# Fitting a nanobody to a Streptomyces phosphopantetheine-binding protein

A surface that mixes nonpolar side chains with carboxylates poses an awkward chemical problem. Covering the nonpolar groups releases ordered water, which is favorable, but stripping water from a carboxylate is costly unless a polar partner replaces it. The target here, a phosphopantetheine-binding protein from Streptomyces, offered such a mixture across its helices and loops.

All structures and changes in binding came from computation, and none was measured.

Target sequence: MPLNSARFELTQVRADILSLLGEHIPVQEGVPDDEDLSARGLTSMAIVALIYSIEDHFEVEIPESQMQLRNFLTVKGITEIVLANQR

Starting nanobody (VHH) sequence: EVQLVESGGGLVQPGGSLRLSCAASGRTPSNGEMGWYRQAPGKGRELVAGIGTRGGSTGYADSVKGRFTISRDNAKNTLYLQMNSLRPEDTAVYYCAFRVLIINEDSLIWHNYWGQGTLVTVSS

Folding the sequences together gives this model.
Amino acid sequence: MPLNSARFELTQVRADILSLLGEHIPVQEGVPDDEDLSARGLTSMAIVALIYSIEDHFEVEIPESQMQLRNFLTVKGITEIVLANQR
Amino acid sequence: EVQLVESGGGLVQPGGSLRLSCAASGRTPSNGEMGWYRQAPGKGRELVAGIGTRGGSTGYADSVKGRFTISRDNAKNTLYLQMNSLRPEDTAVYYCAFRVLIINEDSLIWHNYWGQGTLVTVSS
């Protein structure tokens, strides 16, 4: 059977994002999708590092129109950006 | 601030090889993307080869694929371009570039740093 062209499903994308976030903030107790990650200590500089990790891991290029710091403050926001830019 | 210093250019015969180096100082190169650009006389600057922040993702212009190899040595903060099977049309000033995401209030934008360039001449 041919492989699915959607390389990463939502569940896998979310799991991978949590793994990448774990390099910057605590994630072991679980992270609600709509929680403000700045409350867990996610800094602007960590967001920069996270963006590099996301683009490398998922092999995506995030357009500058989506490069607003607020878009990376929730697991839901980050997941939506990844899914929108996958092919 | 990032400072980039290219070296290794020169005069070489067609079919020859050169290795360009770019030493980076200042900000850590691990937070940015690096690449080689070239500008032939009377032409615009074009991307030749790029390498990602962790050194794994590489890309090449079609005109140099199979002949040029980009690499980086993060311990030395140095970017390399191995140029083989050189042709007269490869004659250009070669520039090292480093680009980083910069925080601009609530946005992230790409900022580029350039070296002064090193001349490569491929001629009989």

Numbering ran sequentially along each chain, without an antibody scheme. A script chose the replacements, all in the binder's CDR loops, and each variant was built from and compared with the incumbent, the best design so far. The starting design had no reliable docked position, so its contacts could not be assigned.

## Asp106→Ile + Trp110→Glu

This variant removed a charge at one CDR3 position and added one at another. Here the pair lowered predicted binding. No dependable complex emerged to explain why, and the starting design remained the incumbent.

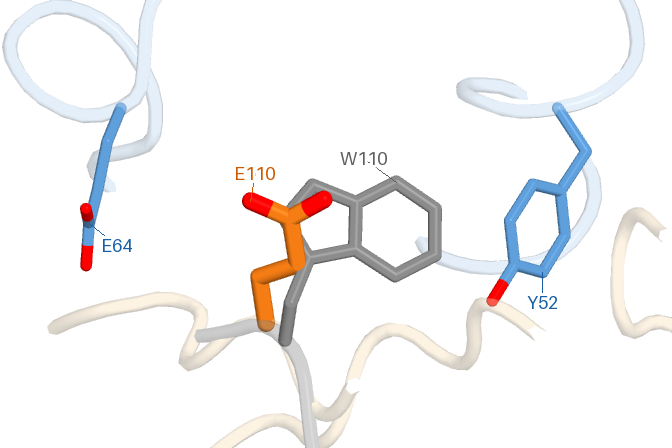
Trp110→Glu near target Tyr52 and Glu64, with the old side chain gray, the new one orange and target residues blue. Only one of the repeated predictions is pictured each time, with dashes for its possible hydrogen bonds; the text goes by what most predictions agree on, which may be fewer bonds.

## Asn31→Ser + Leu101→Asp

One replacement shortened a polar CDR1 side chain, and the other made a nonpolar CDR3 position acidic. Given these, the variant was expected to fall short of the incumbent. Its placement remained uncertain, so neither could be blamed individually.

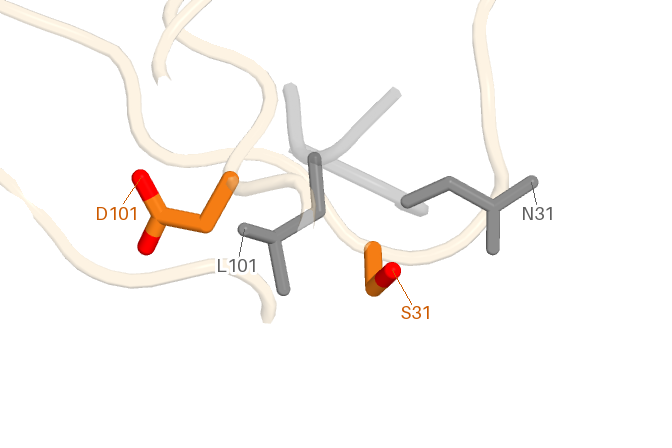
Leu101→Asp and Asn31→Ser, with the old binder laid onto the new pose and no target residue near enough to draw.

## Thr53→Pro

Proline at this CDR2 position removed a hydroxyl and a backbone NH. What the variant did to predicted binding was reduce it. Restricting the loop may have been unhelpful, but there was no trustworthy pose to check.

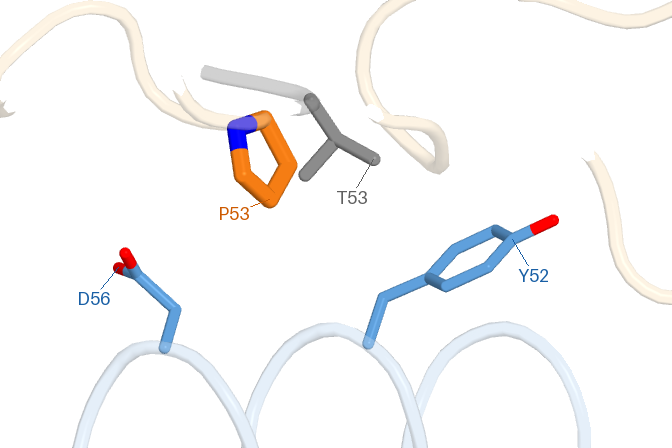
Thr53→Pro beside target Tyr52 and Asp56.

## Ile103→Tyr + Leu108→Asn

Two aliphatic CDR3 residues gave way to side chains with polar groups. Here the replacements lowered computed binding. The variant again lacked a credible pose, leaving the cause open.

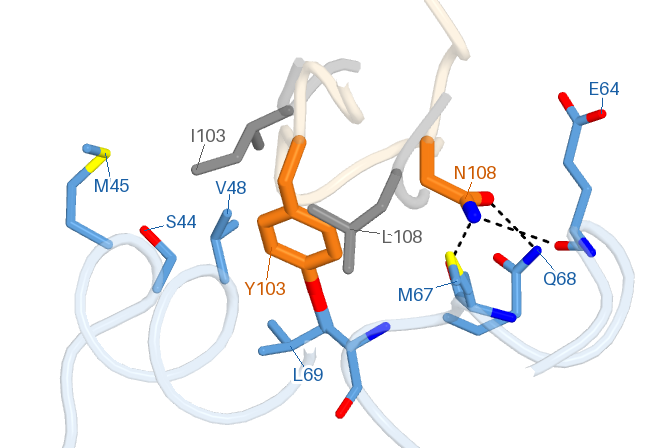
Ile103→Tyr and Leu108→Asn with target residues including Met45, Val48, Met67 and Leu69.

## Asn31→Asp + Leu108→Phe

This pair added a charge to CDR1 and an aromatic ring to CDR3. Given both, the variant was expected to surpass the incumbent, and it took over that role.

A well-defined complex now appeared. Binder Phe108 lay against target Ile47, Val48, Ile51, Met67, Leu69 and Phe72, and its backbone hydrogen-bonded to that of Met67. The backbone of binder Asp31 hydrogen-bonded to target Tyr52. Burying a ring in this hydrophobic pocket plausibly helped, although the two replacements were not separated.

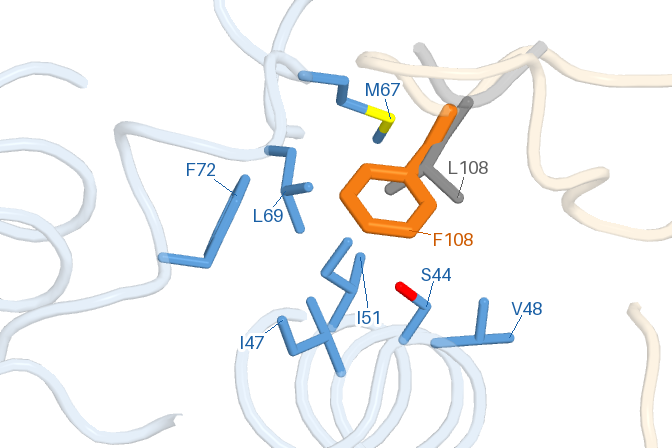
Leu108→Phe among target Ile47, Val48, Ile51, Met67, Leu69 and Phe72.

## Glu33→Arg

Binder Glu33, in CDR1, sat close to the like charge of target Glu55. What reversing its charge did to predicted binding was reduce it sharply. The pose became unreliable, despite the apparent electrostatic logic. Perhaps the long, strongly hydrated arginine could not be accommodated there.

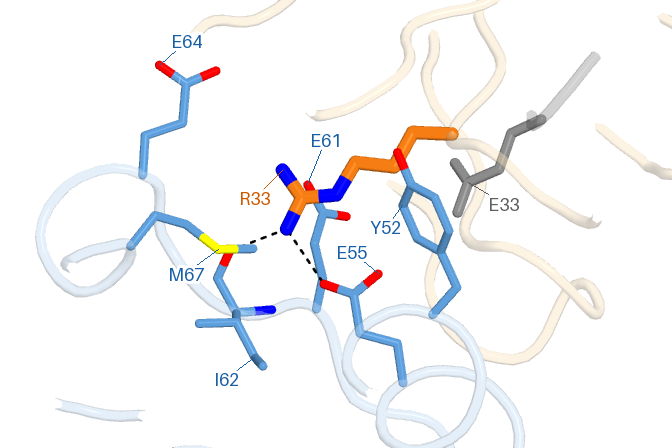
Glu33→Arg near target Tyr52, Glu55, Glu61 and Glu64.

## Leu101→Pro + Phe108→Val

Binder Leu101 rested on target Val48, Ile51, Tyr52 and Met67, with a backbone hydrogen bond to Tyr52, while Phe108 occupied the pocket. Here the replacements greatly lowered predicted binding, and no clear pose survived. Proline could have distorted CDR3, valine could have underfilled the pocket, or both.

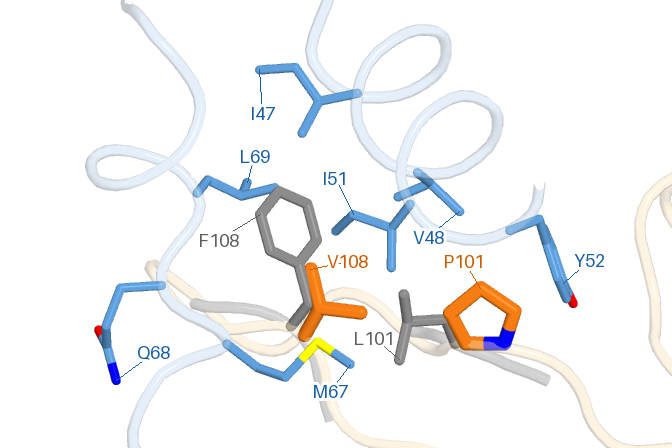
Phe108→Val and Leu101→Pro with target Val48, Ile51, Tyr52 and Met67.

## Ile103→Val + Phe108→Gln

Binder Ile103 covered target Ser44, Met45 and Val48, the last shared with Phe108. Given these replacements, the variant was expected to fall far short of the incumbent. It had no dependable pose. An amide among hydrocarbon side chains would pay for lost water with little return, though this pair did not isolate that effect.

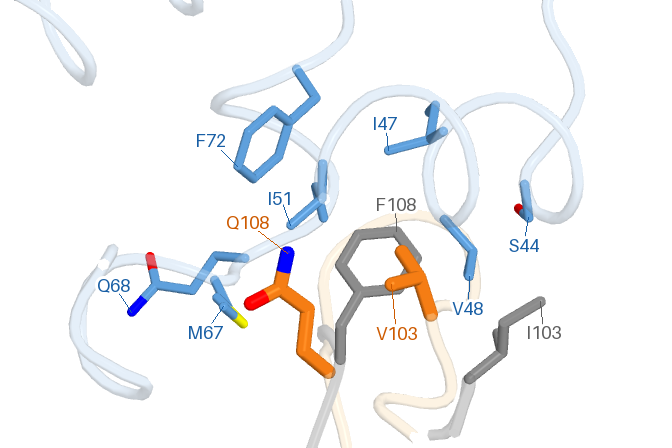
Phe108→Gln and Ile103→Val, laid onto the earlier design's pose, with target Ser44, Val48, Ile51 and Phe72.

## Phe108→Trp

This time only the ring in the target's hydrophobic pocket changed. What the variant did to computed binding was reduce it severely, and the defined complex was lost. Since tryptophan was also aromatic, its greater bulk was the likely problem.

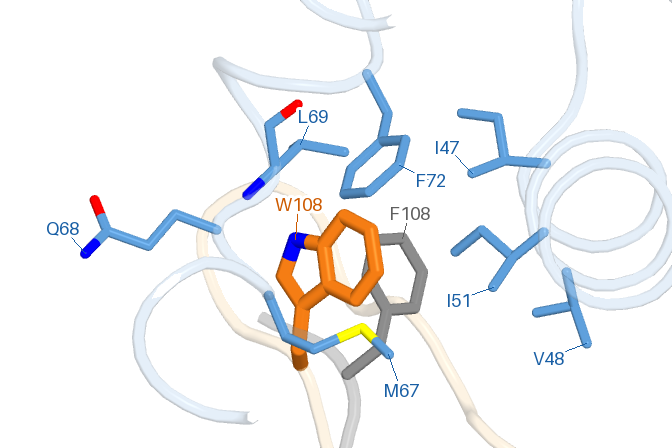
Phe108→Trp among target Ile47, Ile51, Met67, Leu69 and Phe72.

## Gly52→Tyr + Phe108→Leu

Binder Gly52, in CDR2, had no lasting target contact, whereas Phe108 spanned the pocket. Here the pair kept predicted binding about steady, and the incumbent stayed.

Binder Leu108 retained target Ile51, Met67, Leu69, Phe72 and the backbone hydrogen bond, but missed Ile47 and Val48. The new tyrosine leaned on target Asp56. Binder Thr53 lost touch with target Tyr52, as did binder Ile103 with target Met45. Gains and losses may have cancelled, but leucine was evidently tolerable in this setting.

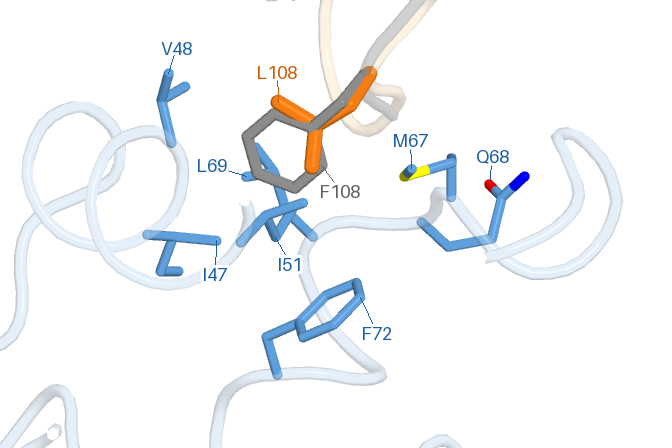
Phe108→Leu with target Ile47, Val48, Ile51, Met67, Leu69 and Phe72.

## Arg54→His + Phe108→Pro

Binder Arg54, in CDR2, only grazed target Ser53 and Asp56, while Phe108 supplied pocket packing and a backbone hydrogen bond. Given both replacements, the variant was expected to bind far more weakly than the incumbent. No convincing pose remained. Proline, with little reach and no backbone NH, was the likelier culprit, but histidine could not be excluded.

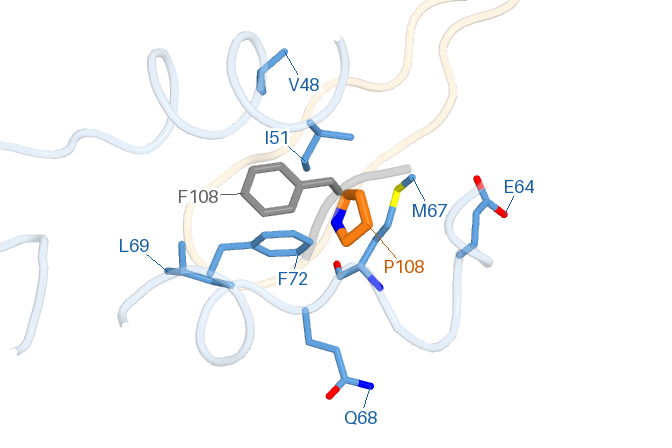
Phe108→Pro, laid onto the earlier design's pose, near target Val48, Ile51, Met67 and Leu69.

## Glu33→Leu + Gly52→Tyr

Binder Glu33 still faced target Glu55, and Gly52 had no regular partner. What this variant did to predicted binding was improve it, and both replacements were carried forward.

Binder Leu33 made no persistent contact, while binder Tyr52 lay across target Glu55 and Asp56. Binder Thr53 slipped away from target Tyr52. Relief of charge repulsion and added contact area could each have contributed.

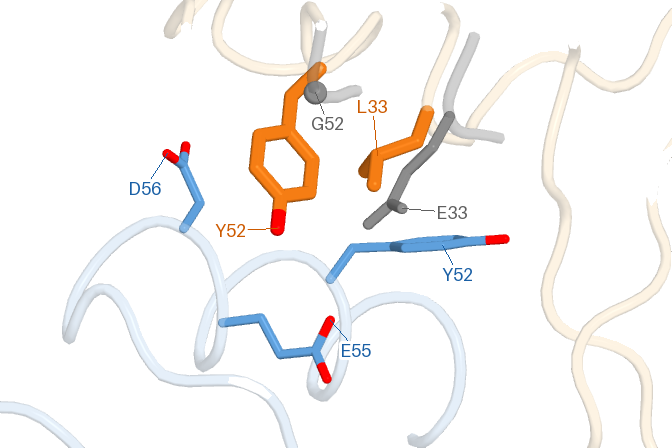
Gly52→Tyr and Glu33→Leu near target Tyr52, Glu55 and Asp56.

## Asp31→Met + Gly32→Phe

In CDR1, Asp31 now rested against target Tyr52, which Gly32 just brushed. Here the replacements lowered modelled binding steeply and left the placement uncertain. The larger side chains may have crowded the target helix.

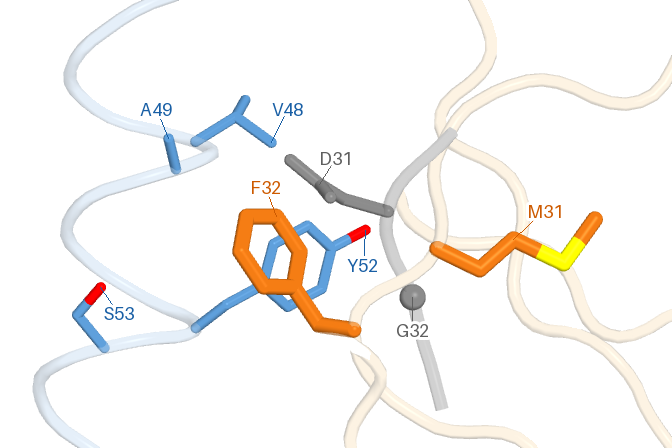
Asp31→Met and Gly32→Phe, laid onto the earlier design's pose, by target Val48, Ala49, Tyr52 and Ser53.

## Thr53→Leu

Binder Thr53 by now had no consistent target contact. Given leucine there, the variant was expected to surpass the incumbent, which it replaced.

Leu53 had no such contact either. Binder Leu33 gained packing against target Tyr52, while binder Arg54 lost a salt bridge to target Glu23. The contacts gave no clear explanation, and the benefit may have come indirectly through loop shape.

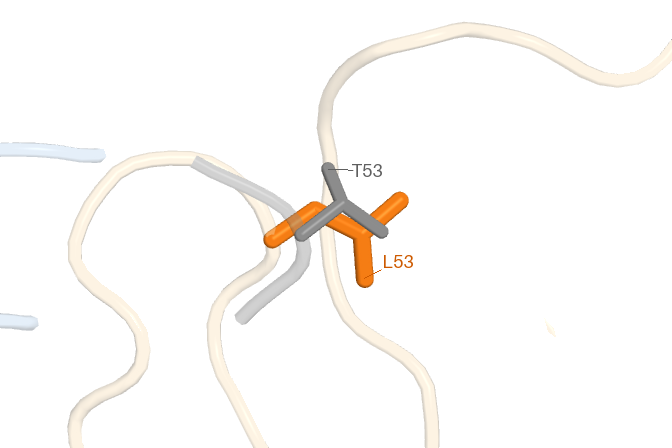
Thr53→Leu, with no target residue close enough to draw.

## Gly50→Lys

Binder Gly50, in CDR2, did not engage the target. What lysine did to predicted binding was improve it, making this variant the incumbent.

Lys50 formed a salt bridge with Glu61 in a target loop. Binder Arg54 regained target Glu23, although binder Leu33 lost its packing on target Tyr52. The long, flexible cation probably helped by reaching a carboxylate that glycine could not.

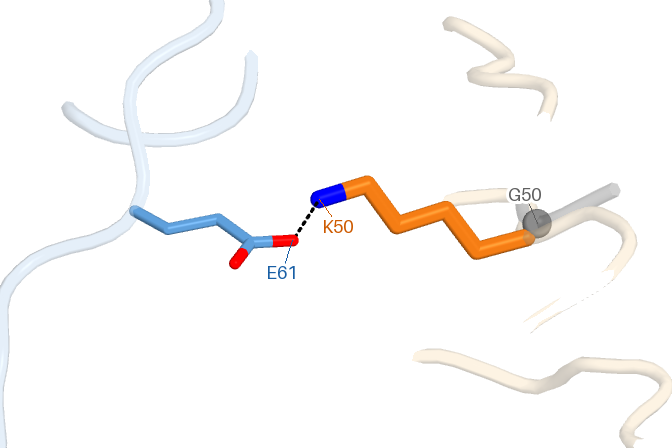
Gly50→Lys beside target Glu61.

## Ile103→Val

Binder Ile103 touched target Ser44, Met45 and Val48. Here shortening it kept computed binding roughly steady, and isoleucine stayed. Valine held only Ser44, suggesting that the other contacts contributed little. It also made glutamine the stronger suspect in the earlier Ile103→Val + Phe108→Gln variant.

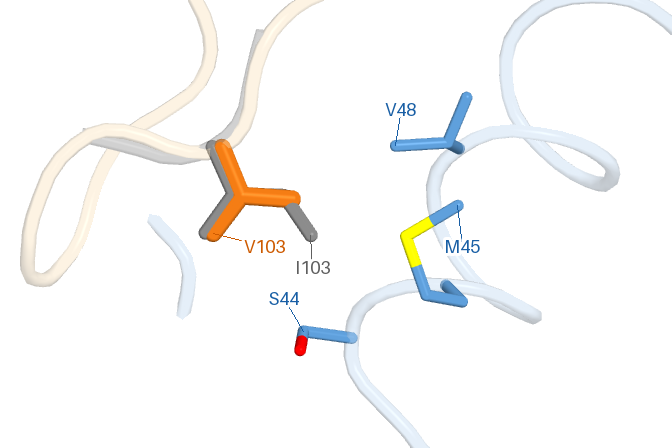
Ile103→Val with target Ser44, Met45 and Val48.

## Arg54→Ile + Ser107→Tyr

Binder Arg54 paired with target Glu23 and both touched and hydrogen-bonded to Ser53. Binder Ser107, in CDR3, skimmed target Met67, Gln68 and Leu69. Given these replacements, the variant was expected to roughly equal the incumbent, which was retained.

Ile54 found no stable partner, and Tyr107 remained peripheral. Binder Lys50 lost target Glu61, and binder Tyr52 lost its hydrogen bond and packing with target Glu55. The contacts did not explain the tie, though exposed polar interactions often yield little because water competes for them.

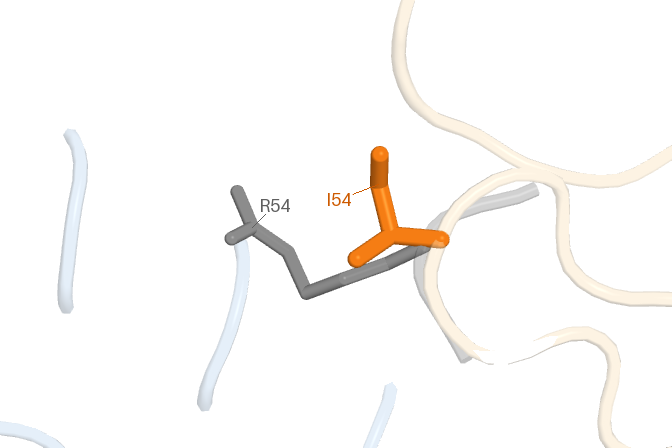
Arg54→Ile, with the old binder laid onto the new pose and no target residue within drawing range.

## Ile109→Leu

Binder Ile109, in CDR3, made only glancing contact with target Glu64. What its isomer did to predicted binding was essentially nothing, so isoleucine stayed. Leucine touched Glu64 just as lightly, and branching probably mattered little at this edge.

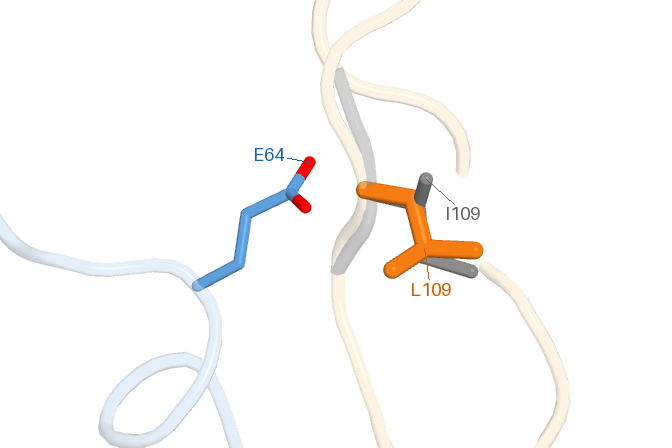
Ile109→Leu next to target Glu64.

## Gly32→Ala + Tyr52→Leu

Binder Gly32 brushed target Tyr52, while the binder's own Tyr52 hydrogen-bonded to target Glu55 and covered Glu55 and Asp56. Here the pair lowered predicted binding and was not kept.

Ala32 still only brushed target Tyr52. Binder Leu52 contacted target Tyr52 and Asp56 but not Glu55, and binder Leu33 also reached target Tyr52. The salt bridges from binder Lys50 and Arg54 disappeared, as did contact between binder Leu101 and target Met67. Losing the phenol may have shifted the interface, although alanine could have contributed.

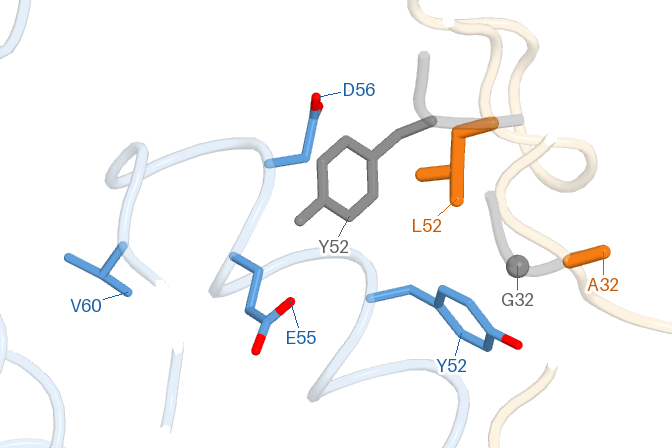
Tyr52→Leu and Gly32→Ala with target Tyr52, Glu55, Asp56 and Val60.

## The resulting design

The best design carried Asn31→Asp + Glu33→Leu + Gly50→Lys + Gly52→Tyr + Thr53→Leu + Leu108→Phe. It had a confidently modelled interface and was predicted to bind far better than the start.

Final sequence: EVQLVESGGGLVQPGGSLRLSCAASGRTPSDGLMGWYRQAPGKGRELVAKIYLRGGSTGYADSVKGRFTISRDNAKNTLYLQMNSLRPEDTAVYYCAFRVLIINEDSFIWHNYWGQGTLVTVSS

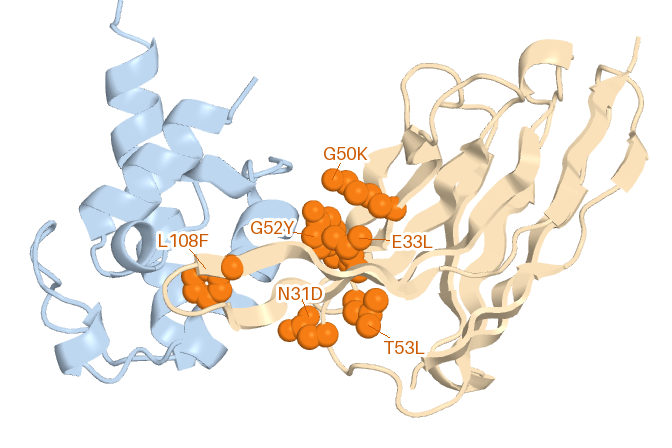
The whole final complex, with the target pale blue, the binder pale orange and side chains that differ from the start as orange spheres.

## What the predictions favored

Above all, the predictions favored a well-sized hydrophobic side chain at binder position 108, in the pocket of target Ile47, Val48, Ile51, Met67, Leu69 and Phe72. Phenylalanine suited it, and leucine was tolerated alongside Gly52→Tyr. Binder Leu101, Ile103 and Trp110 extended the nonpolar contact, with valine also acceptable at 103. Backbone hydrogen bonds tied binder Asp106, Phe108 and Trp110 to target Leu69, Met67 and Glu64, respectively.

Along the target's acidic flank, the favored binder had a neutral leucine at 33, lysine at 50 reaching Glu61, and tyrosine at 52 meeting Glu55. Binder Gly55 and Ser57 hydrogen-bonded to target Asp56, while Arg54's bridge to target Glu23 appeared dispensable. Leucine at 53 helped without steady contact.

The clearest things to avoid were tryptophan at 108 and arginine at 33. Paired replacements also argued, less directly, against valine, proline or polar side chains at 108, proline or aspartate at 101, and added bulk at 31 and 32.